Scientist: The surface this binder covers is a stretch of beta strands and adjoining loops on the TATA-box-binding protein of flowering plants. The binder is a helical miniprotein of 74 residues.

The target sequence is: MAEQGLEGSQPVDLSKHPSGIVPTLQNIVSTVNLDCKLDLKAIALQARNAEYNPKRFAAVIMRIREPKTTALIFASGKMVCTGAKSETQSKLAARKYARIVQKLGFPAKFKDFKIQNIVGSCDYEPELFPGLIYRMKQPKIVLLIFVSGKIVITGAKVREETYTAFENIYPVLTEFRKNQQ

The starting design is: NIEERKGMIYAMFLAFVEALKNSSSLEEQIRRVKKLISLFKIELKRAKDPEERWELEDQIENFEEFLEELEEQQ

Predicted structure:
């Protein structure tokens, strides 16, 4: 579903997004504890969609197509899921990975699922800034502002923090534009 | 919880790499990765919290390895 597709089909809700700009959610990072020890070599040998190179990274990297995501599966039973574009899709994907691990013969559970990070982005004026990292304290959010005008907003645990962070920086962006042009 | 932190750092790296590959030419990918590494290094110089410093170092290493892979494709 097009959670970021408000433009062109519906007007932006200005009570929620006073700037008229709604950051698009690009990536959801979640974690869950499968609550069992895992044999990563065995998983990599048995699963068709898995890779394991412990020299480079100490987790099995597994992918599914729907939701299109990537899981990092650790021997401790901890799992990180990335690539989903909504919180609901992240949880669905994590459950599918847990089921795959169960089918490979491990007594995987689904303990303590949590949305850990939400990455959003939007575009503003190109060449307004030379490229910088802005660390907002309230909400506690990191904004990566690129020369291209792309703004990446990361660190949110709920999407409202992503939206609020952009609304907080927007007056600064508009004031900076007036002084630069 | 170091393992979980490493996993989240790597997951963020992978998300950025995927977004970059889907939206940019090889030359633009190289340019943006170089800029991002530079920004992280500046932030590392300013960071005082040992956990923040460790996370920045890990991310810089990830992107430097990715940059090497990109430059080999030229």
């Amino acid at each position: 579903m097009a959670e970021q597709g408000l433009e062109g089909s519906q007007p932006v809700d200005l009570s929620k997004h006073p700037s008229g700009i709604v950051p698009t959610l690009q990536n959801i990072v979640s974690t869950v504890n499968l609550d069992c020890k895992l044999d990563l070599k065995a998983i990599a040998l048995q699963a068709r969609n898995a890779e394991y190179n412990p020299k480079r990274f100490a987790a099995v990297i597994m992918r599914i197509r729907e939701p299109k995501t990537t899981a990092l599966i650790f021997a401790s039973g901890k799992m990180v899921c990335t690539g989903a574009k909504s919180e609901t899709q992240s949880k669905l994907a994590a459950r599918k990975y847990a089921r795959i691990v169960q089918k490979l013969g491990f007594p995987a559970k689904f303990k303590d699922f949590k949305i850990q990070n939400i990455v959003g982005s939007c575009d503003y004026e190109p060449e307004l800034f030379p490229g910088l990292i802005y660390r907002m304290k309230q909400p506690k959010i990191v904004l990566l502002i690129f020369v291209s005008g792309k703004i990446v907003i990361t660190g949110a645990k709920v999407r409202e923090e992503t939206y609020t962070a952009f609304e907080n920086i927007y007056p600064v962006l508009t004031e900076f534009r007036k002084n630069q042009q | 919880n170091i393992e979980e932190r490493k996993g989240m750092i790597y997951a963020m790296f992978l998300a950025f790499v995927e977004a970059l590959k889907n939206s940019s030419s090889l030359e633009e990918q190289i340019r943006r990765v170089k800029k991002l590494i530079s920004l992280f290094k500046i932030e590392l110089k300013r960071a005082k919290d040992p956990e923040e410093r460790w996370e920045l170092e890990d991310q810089i290493e990830n992107f430097e390895e990715f940059l090497e892979e990109l430059e080999e494709q030229q």

How should I read the comparisons between variants?

Colleague: All structures and outcomes here are computed, not measured, so real binding may differ. Each design makes one change to the working design, meaning the best binder so far, and is compared with it.

Scientist: What happens on changing phenylalanine 16 to isoleucine, in the first helix?

Colleague: Phe16 has no steady contact with the target. The change is predicted to improve binding and is carried forward. Ile16 rests against the target's Leu144 and Thr154, while the binder's Leu14 and Ala15 also gain contacts. A compact, branched side chain probably fits these strands better than a ring.

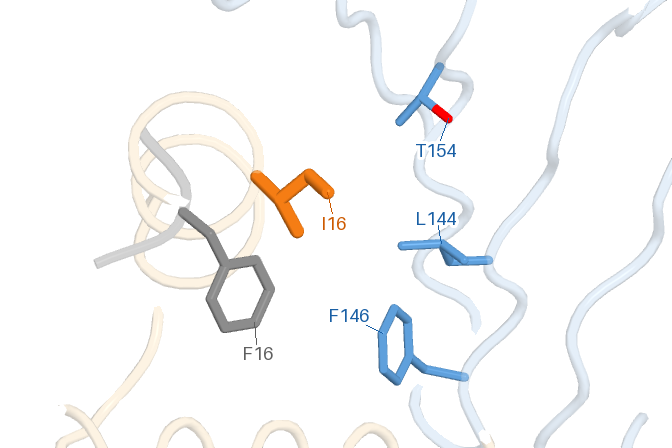
Phenylalanine 16 to isoleucine, with the old side chain gray, the new one orange, and the target's Leu144, Phe146 and Thr154 blue. These views use one predicted model apiece and draw its polar contacts as dashes; some don't hold up in repeat predictions, and the text doesn't count them.

Scientist: And phenylalanine 40 to leucine, in the second helix?

Colleague: Phe40 lies against the target's Ile133. The modelled interaction gets stronger, so this becomes the working design. Leu40 keeps that contact, and the binder's Leu36 joins it. Removing the ring may let the helix settle more comfortably.

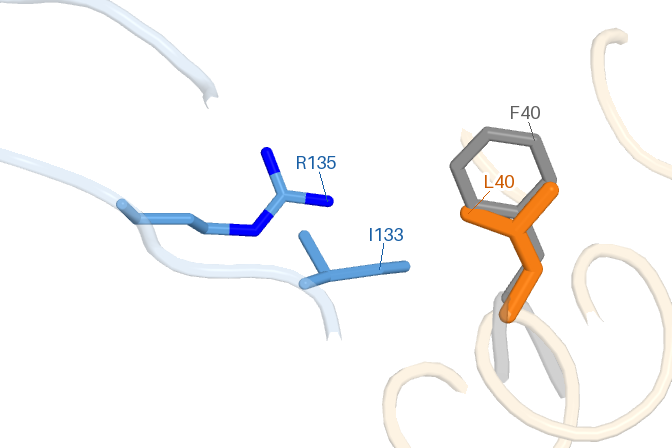
Phenylalanine 40 to leucine, beside the target's Ile133 and Arg135.

Scientist: What about leucine 20 to phenylalanine?

Colleague: Leu20, late in the first helix, meets the target's Phe146. This design scores below the working design, so leucine stays. Phe20 touches the same partner, and the contacts don't explain the loss.

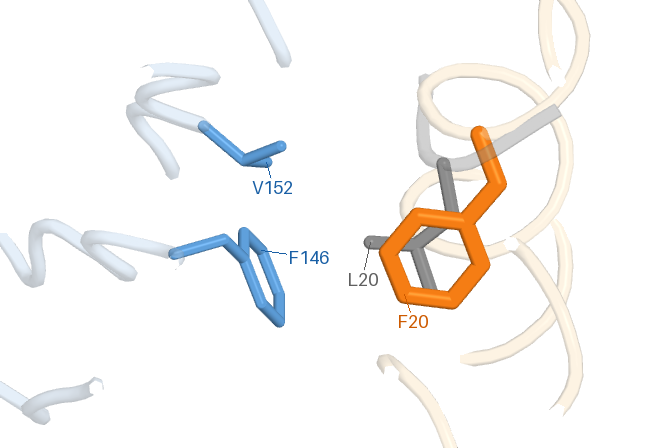
Leucine 20 to phenylalanine, with the target's Phe146 and Val152.

Scientist: In the loop after that helix, how does asparagine 22 to arginine fare?

Colleague: Asn22 only grazes the target's Gln26 and Lys150. The change is predicted to destabilize the complex greatly and is dropped. The binder shifts, with Arg22 near the target's Lys68. Both the added length and repulsion between positive charges could contribute.

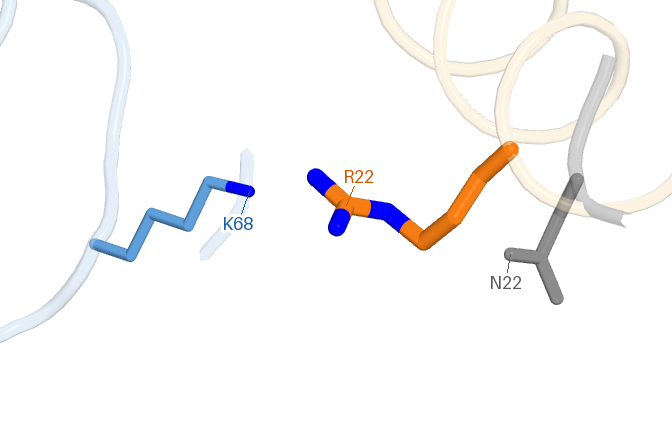
Asparagine 22 to arginine near the target's Lys68, with the old binder laid onto the new pose.

Scientist: What does leucine 14 to tyrosine do?

Colleague: Leu14, in the first helix, sits against the target's Thr82. The modelled interaction gets much weaker, and leucine is retained. Tyr14 hardly touches the target's Asn27 and Thr82, and the binder's Tyr10 and Ala11 each lose a contact. The larger ring may keep the helix from lying close.

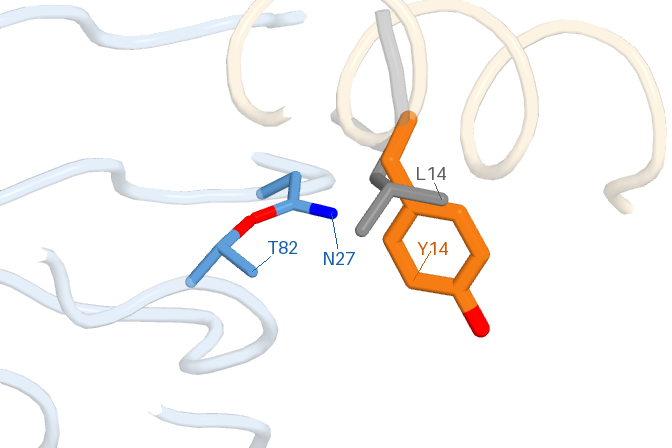
Leucine 14 to tyrosine, with the target's Asn27 and Thr82.

Scientist: Near the start of that helix, what about glutamate 4 to arginine?

Colleague: Glu4 lies against the target's Phe74 and Lys78 and hydrogen bonds to its Ser76. The design scores far below the working design and is set aside. Arg4 merely brushes the target's Thr31 and Gln116, while the binder's Glu3 takes over the Phe74 and Ser76 contacts. That suggests this patch, with its positive lysine, prefers an acidic partner.

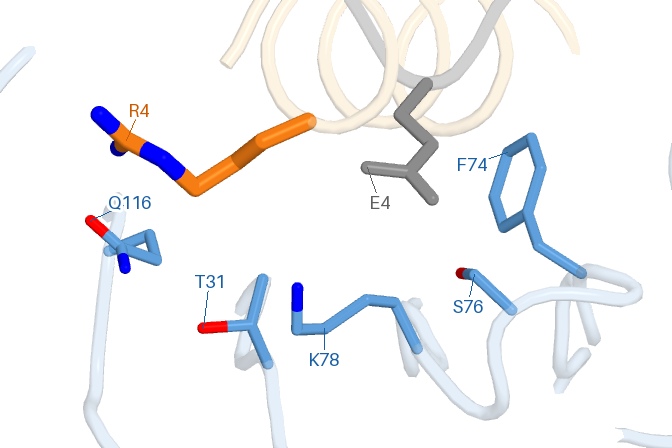
Glutamate 4 to arginine, with the target's Thr31, Phe74, Ser76, Lys78 and Gln116.

Scientist: And glutamate 4 to lysine?

Colleague: Starting from the same Glu4 contacts, this is predicted to impair binding severely, so glutamate stays. Lys4 scarcely reaches the target's Gln116, the binder's Glu3 again steps in, and its Leu36 and Leu40 lose the target's Ile133. Charge reversal is the likely problem in both designs.

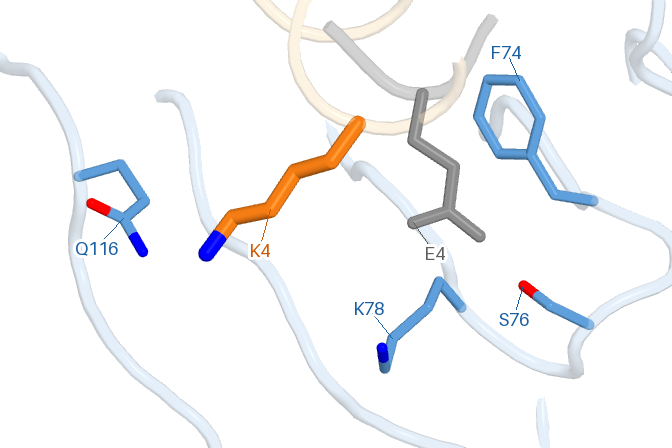
Glutamate 4 to lysine, with the target's Phe74, Ser76, Lys78 and Gln116.

Scientist: Back in the loop, what comes of asparagine 22 to tyrosine?

Colleague: Asn22 has just its light contact with the target's Gln26 and Lys150. The design scores far below the working design and is not kept. The binder cannot be placed reliably, so there are no new contacts to interpret.

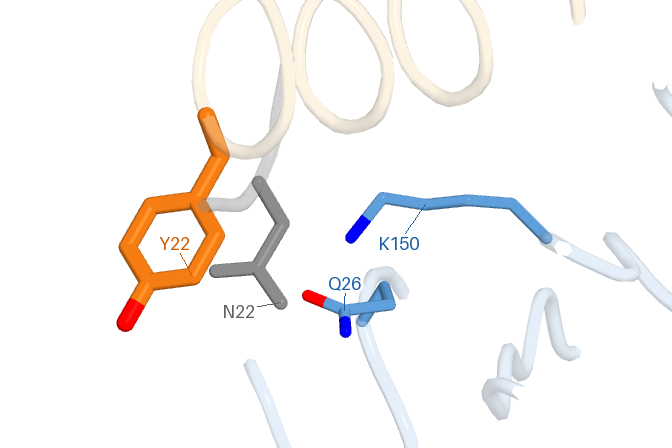
Asparagine 22 to tyrosine, with the target's Gln26 and Lys150.

Scientist: And asparagine 22 to tryptophan?

Colleague: Replacing the same lightly touching Asn22 is predicted to destabilize the complex greatly, and asparagine remains. The binder's position is again uncertain. All three replacements are large, so space may be limited, or asparagine may support the shape of the loop.

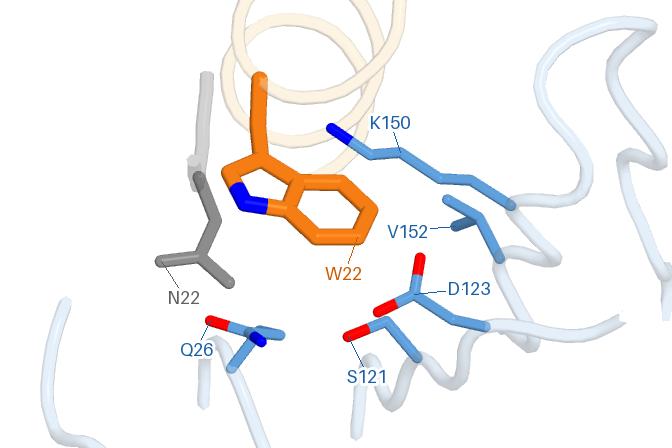
Asparagine 22 to tryptophan, with the target's Gln26, Ser121, Asp123, Lys150 and Val152.

Scientist: How about methionine 12 to tyrosine, midway along the first helix?

Colleague: Met12 contacts the target's Asn117. Predicted binding is about the same, and the working design keeps methionine. Tyr12 holds that contact and adds the target's Val29, but the binder's Ala11 loses the target's Thr82. The gains and losses may cancel.

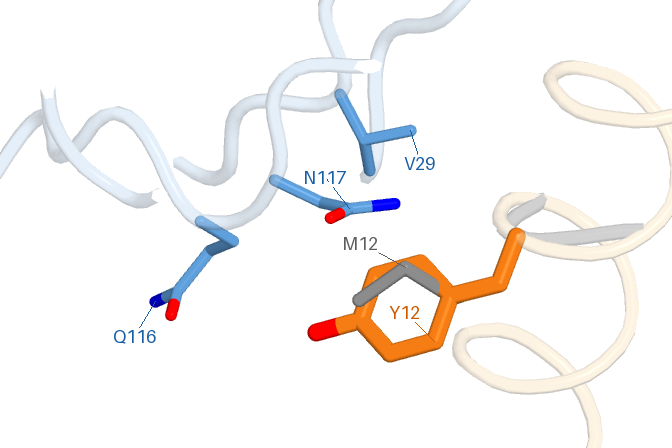
Methionine 12 to tyrosine, with the target's Val29, Gln116 and Asn117.

Scientist: Further along, what does glutamate 18 to aspartate do?

Colleague: Glu18 only skims the target's Asn27. The change is predicted to stabilize the complex and joins the working design. Asp18 nestles against that asparagine and hydrogen bonds to it. The charge is unchanged, so the shorter side chain probably positions its carboxylate better.

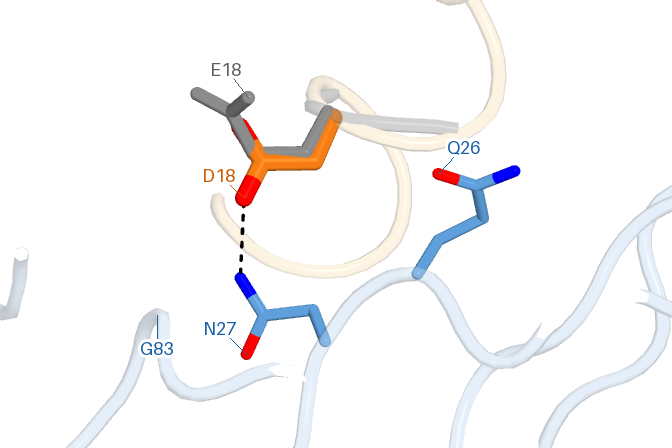
Glutamate 18 to aspartate, with the target's Gln26, Asn27 and Gly83.

Scientist: And tyrosine 10 to aspartate, in the same helix?

Colleague: Tyr10 leans on the target's Phe57 and Leu72. The modelled interaction gets far weaker, so tyrosine stays. Asp10 makes only glancing contact with that phenylalanine, and Glu65 in the binder's third helix loses its salt bridge to the target's Arg56. A small charged group is probably a poor cover for this nonpolar patch.

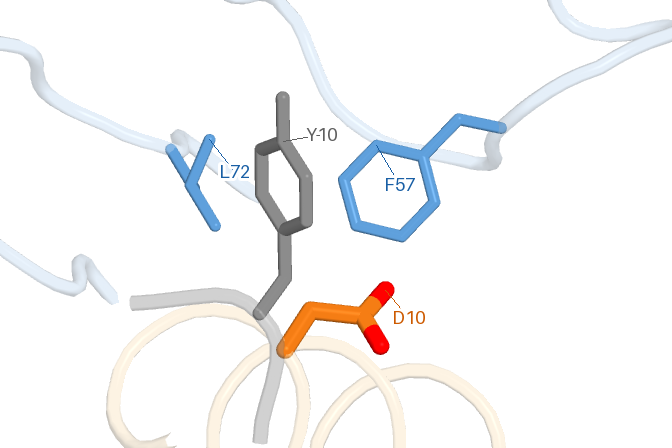
Tyrosine 10 to aspartate, with the target's Phe57 and Leu72.

Scientist: Returning to the second helix, what about leucine 40 to glutamine?

Colleague: Leu40 rests on the target's Ile133. The design scores about level with the working design, which keeps leucine. Gln40 hardly meets that isoleucine, though the binder's Glu43 now does. The earlier gain here may therefore owe more to removing phenylalanine than to leucine's own packing.

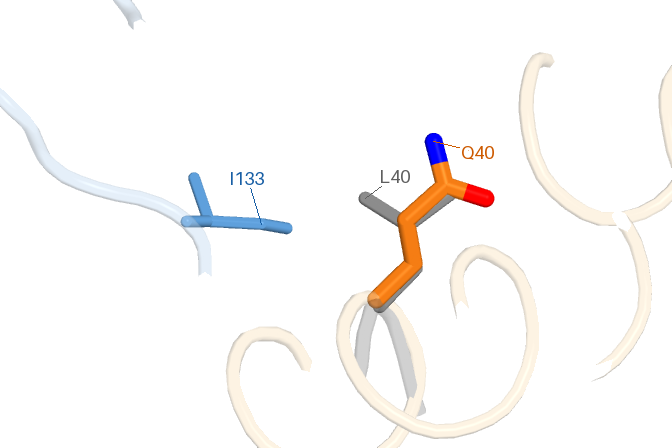
Leucine 40 to glutamine, beside the target's Ile133.

Scientist: What happens with lysine 35 to glutamate, also in that helix?

Colleague: Lys35 touches the target's Gly131. The change is predicted to improve binding and is adopted. Glu35 lies along the target's Phe146 and Val147 and hydrogen bonds to the valine's backbone. The binder's Ile16, Leu36 and Leu39 gain contacts, although Leu36 leaves the target's Ile133. Unlike lysine, glutamate can accept a hydrogen bond from a backbone amide, which may anchor the helix.

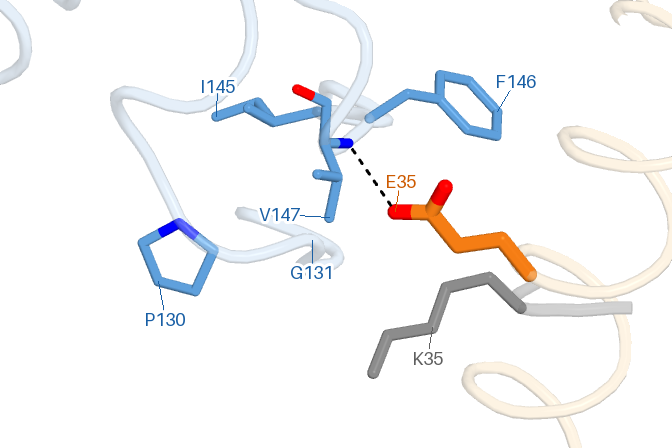
Lysine 35 to glutamate, with the target's Gly131, Phe146 and Val147.

Scientist: And glutamate 43 to aspartate, two turns along?

Colleague: Glu43 contacts the target's Ile133 and forms a salt bridge with its Arg135. The modelled interaction gets weaker, so glutamate is retained. Asp43 keeps the bridge but loses the isoleucine, suggesting that glutamate's extra carbon supplies useful packing.

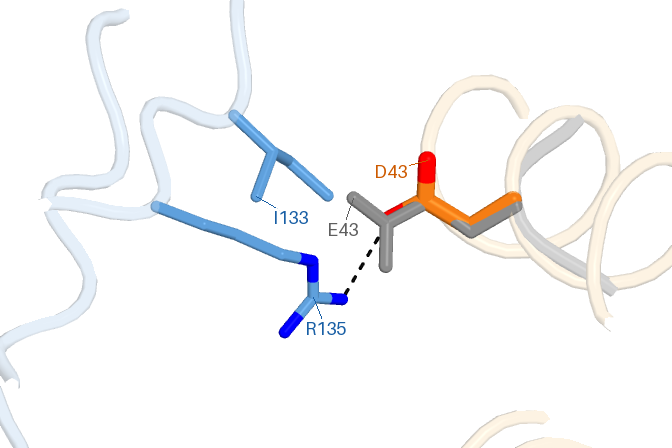
Glutamate 43 to aspartate, with the target's Ile133 and Arg135.

Scientist: How does lysine 6 to threonine fare, in the first helix?

Colleague: Lys6 just brushes the target's Phe57. Predicted binding is essentially unchanged, and lysine stays. Thr6 touches it just as lightly, so this position probably contributes little.

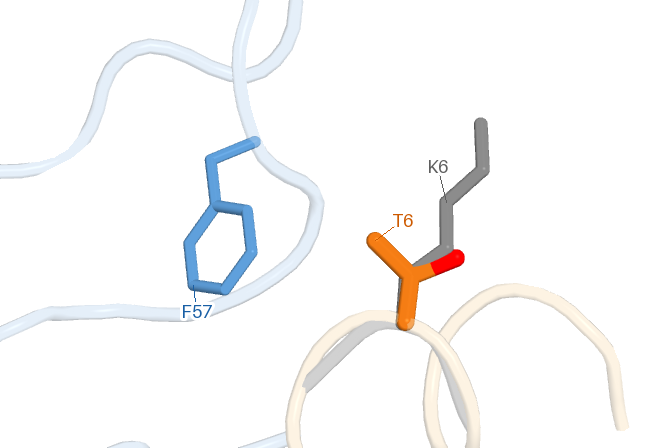
Lysine 6 to threonine, near the target's Phe57.

Scientist: What about arginine 32 to glutamate, in the second helix?

Colleague: Arg32 lies against the target's Phe146 and like-charged Lys150, and hydrogen bonds to its Ser148. The design scores about the same, so arginine remains. Glu32 keeps all three partners, while contacts around the binder's loop rearrange. Any relief from repulsion may be offset by that rearrangement.

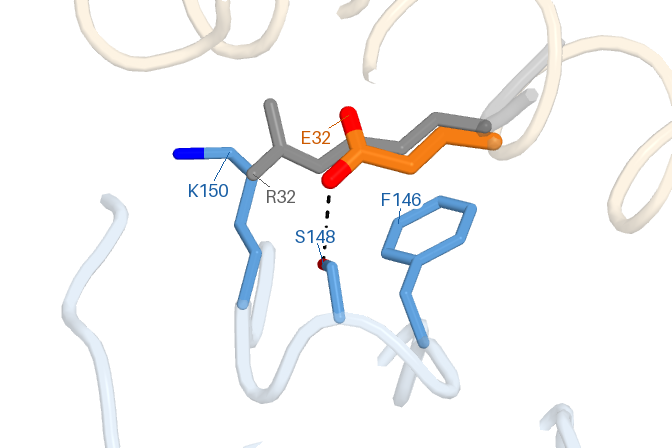
Arginine 32 to glutamate, with the target's Phe146, Ser148 and Lys150.

Scientist: And glutamate 35 to glutamine?

Colleague: Glu35 contacts the target's Phe146 and Val147, with that backbone hydrogen bond. The modelled interaction holds steady, and glutamate is kept. Gln35 makes the same contacts, suggesting that shape and hydrogen bonding matter more here than negative charge.

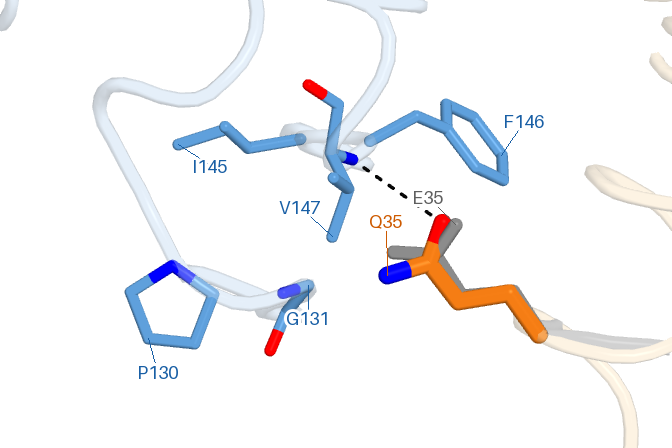
Glutamate 35 to glutamine, with the target's Gly131, Phe146 and Val147.

Scientist: Which design comes out best overall?

Colleague: The one combining phenylalanine 16 to isoleucine, phenylalanine 40 to leucine, glutamate 18 to aspartate and lysine 35 to glutamate. It scores far above the start, and its interface is predicted with confidence.

Its sequence is: NIEERKGMIYAMFLAIVDALKNSSSLEEQIRRVKELISLLKIELKRAKDPEERWELEDQIENFEEFLEELEEQQ

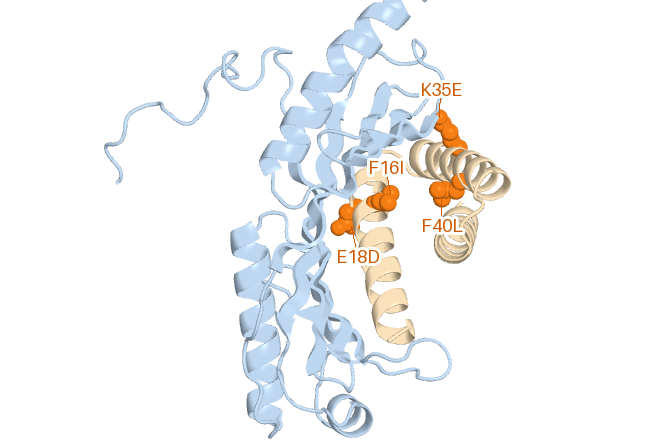
The whole final complex, with the target pale blue, the binder pale orange, and side chains that differ from the start as orange spheres.

Scientist: So what does this target want from a binder?

Colleague: The predictions favor two helices with closely fitting nonpolar side chains. On the binder's first helix, that means aromatic Tyr10 against the target's Phe57, and aliphatic residues at 14, 16 and 20. On its second, Leu36, Leu39 and Leu40 cover the region around the target's Ile133 and Phe146, though glutamine is tolerated at 40.

They also favor polar side chains of suitable reach: glutamate at 4 for the target's Ser76 and Lys78, aspartate at 18 for its Asn27, glutamate or glutamine at 35 for its Val147 backbone, and glutamate at 43 for its Ile133 and Arg135. Binder positions 6, 12 and 32 each tolerate the one alternative tried. The predictions argue against a positive charge at 4, aspartate at 10 or 43, large residues at 22, and aromatic rings at 14, 16, 20 or 40.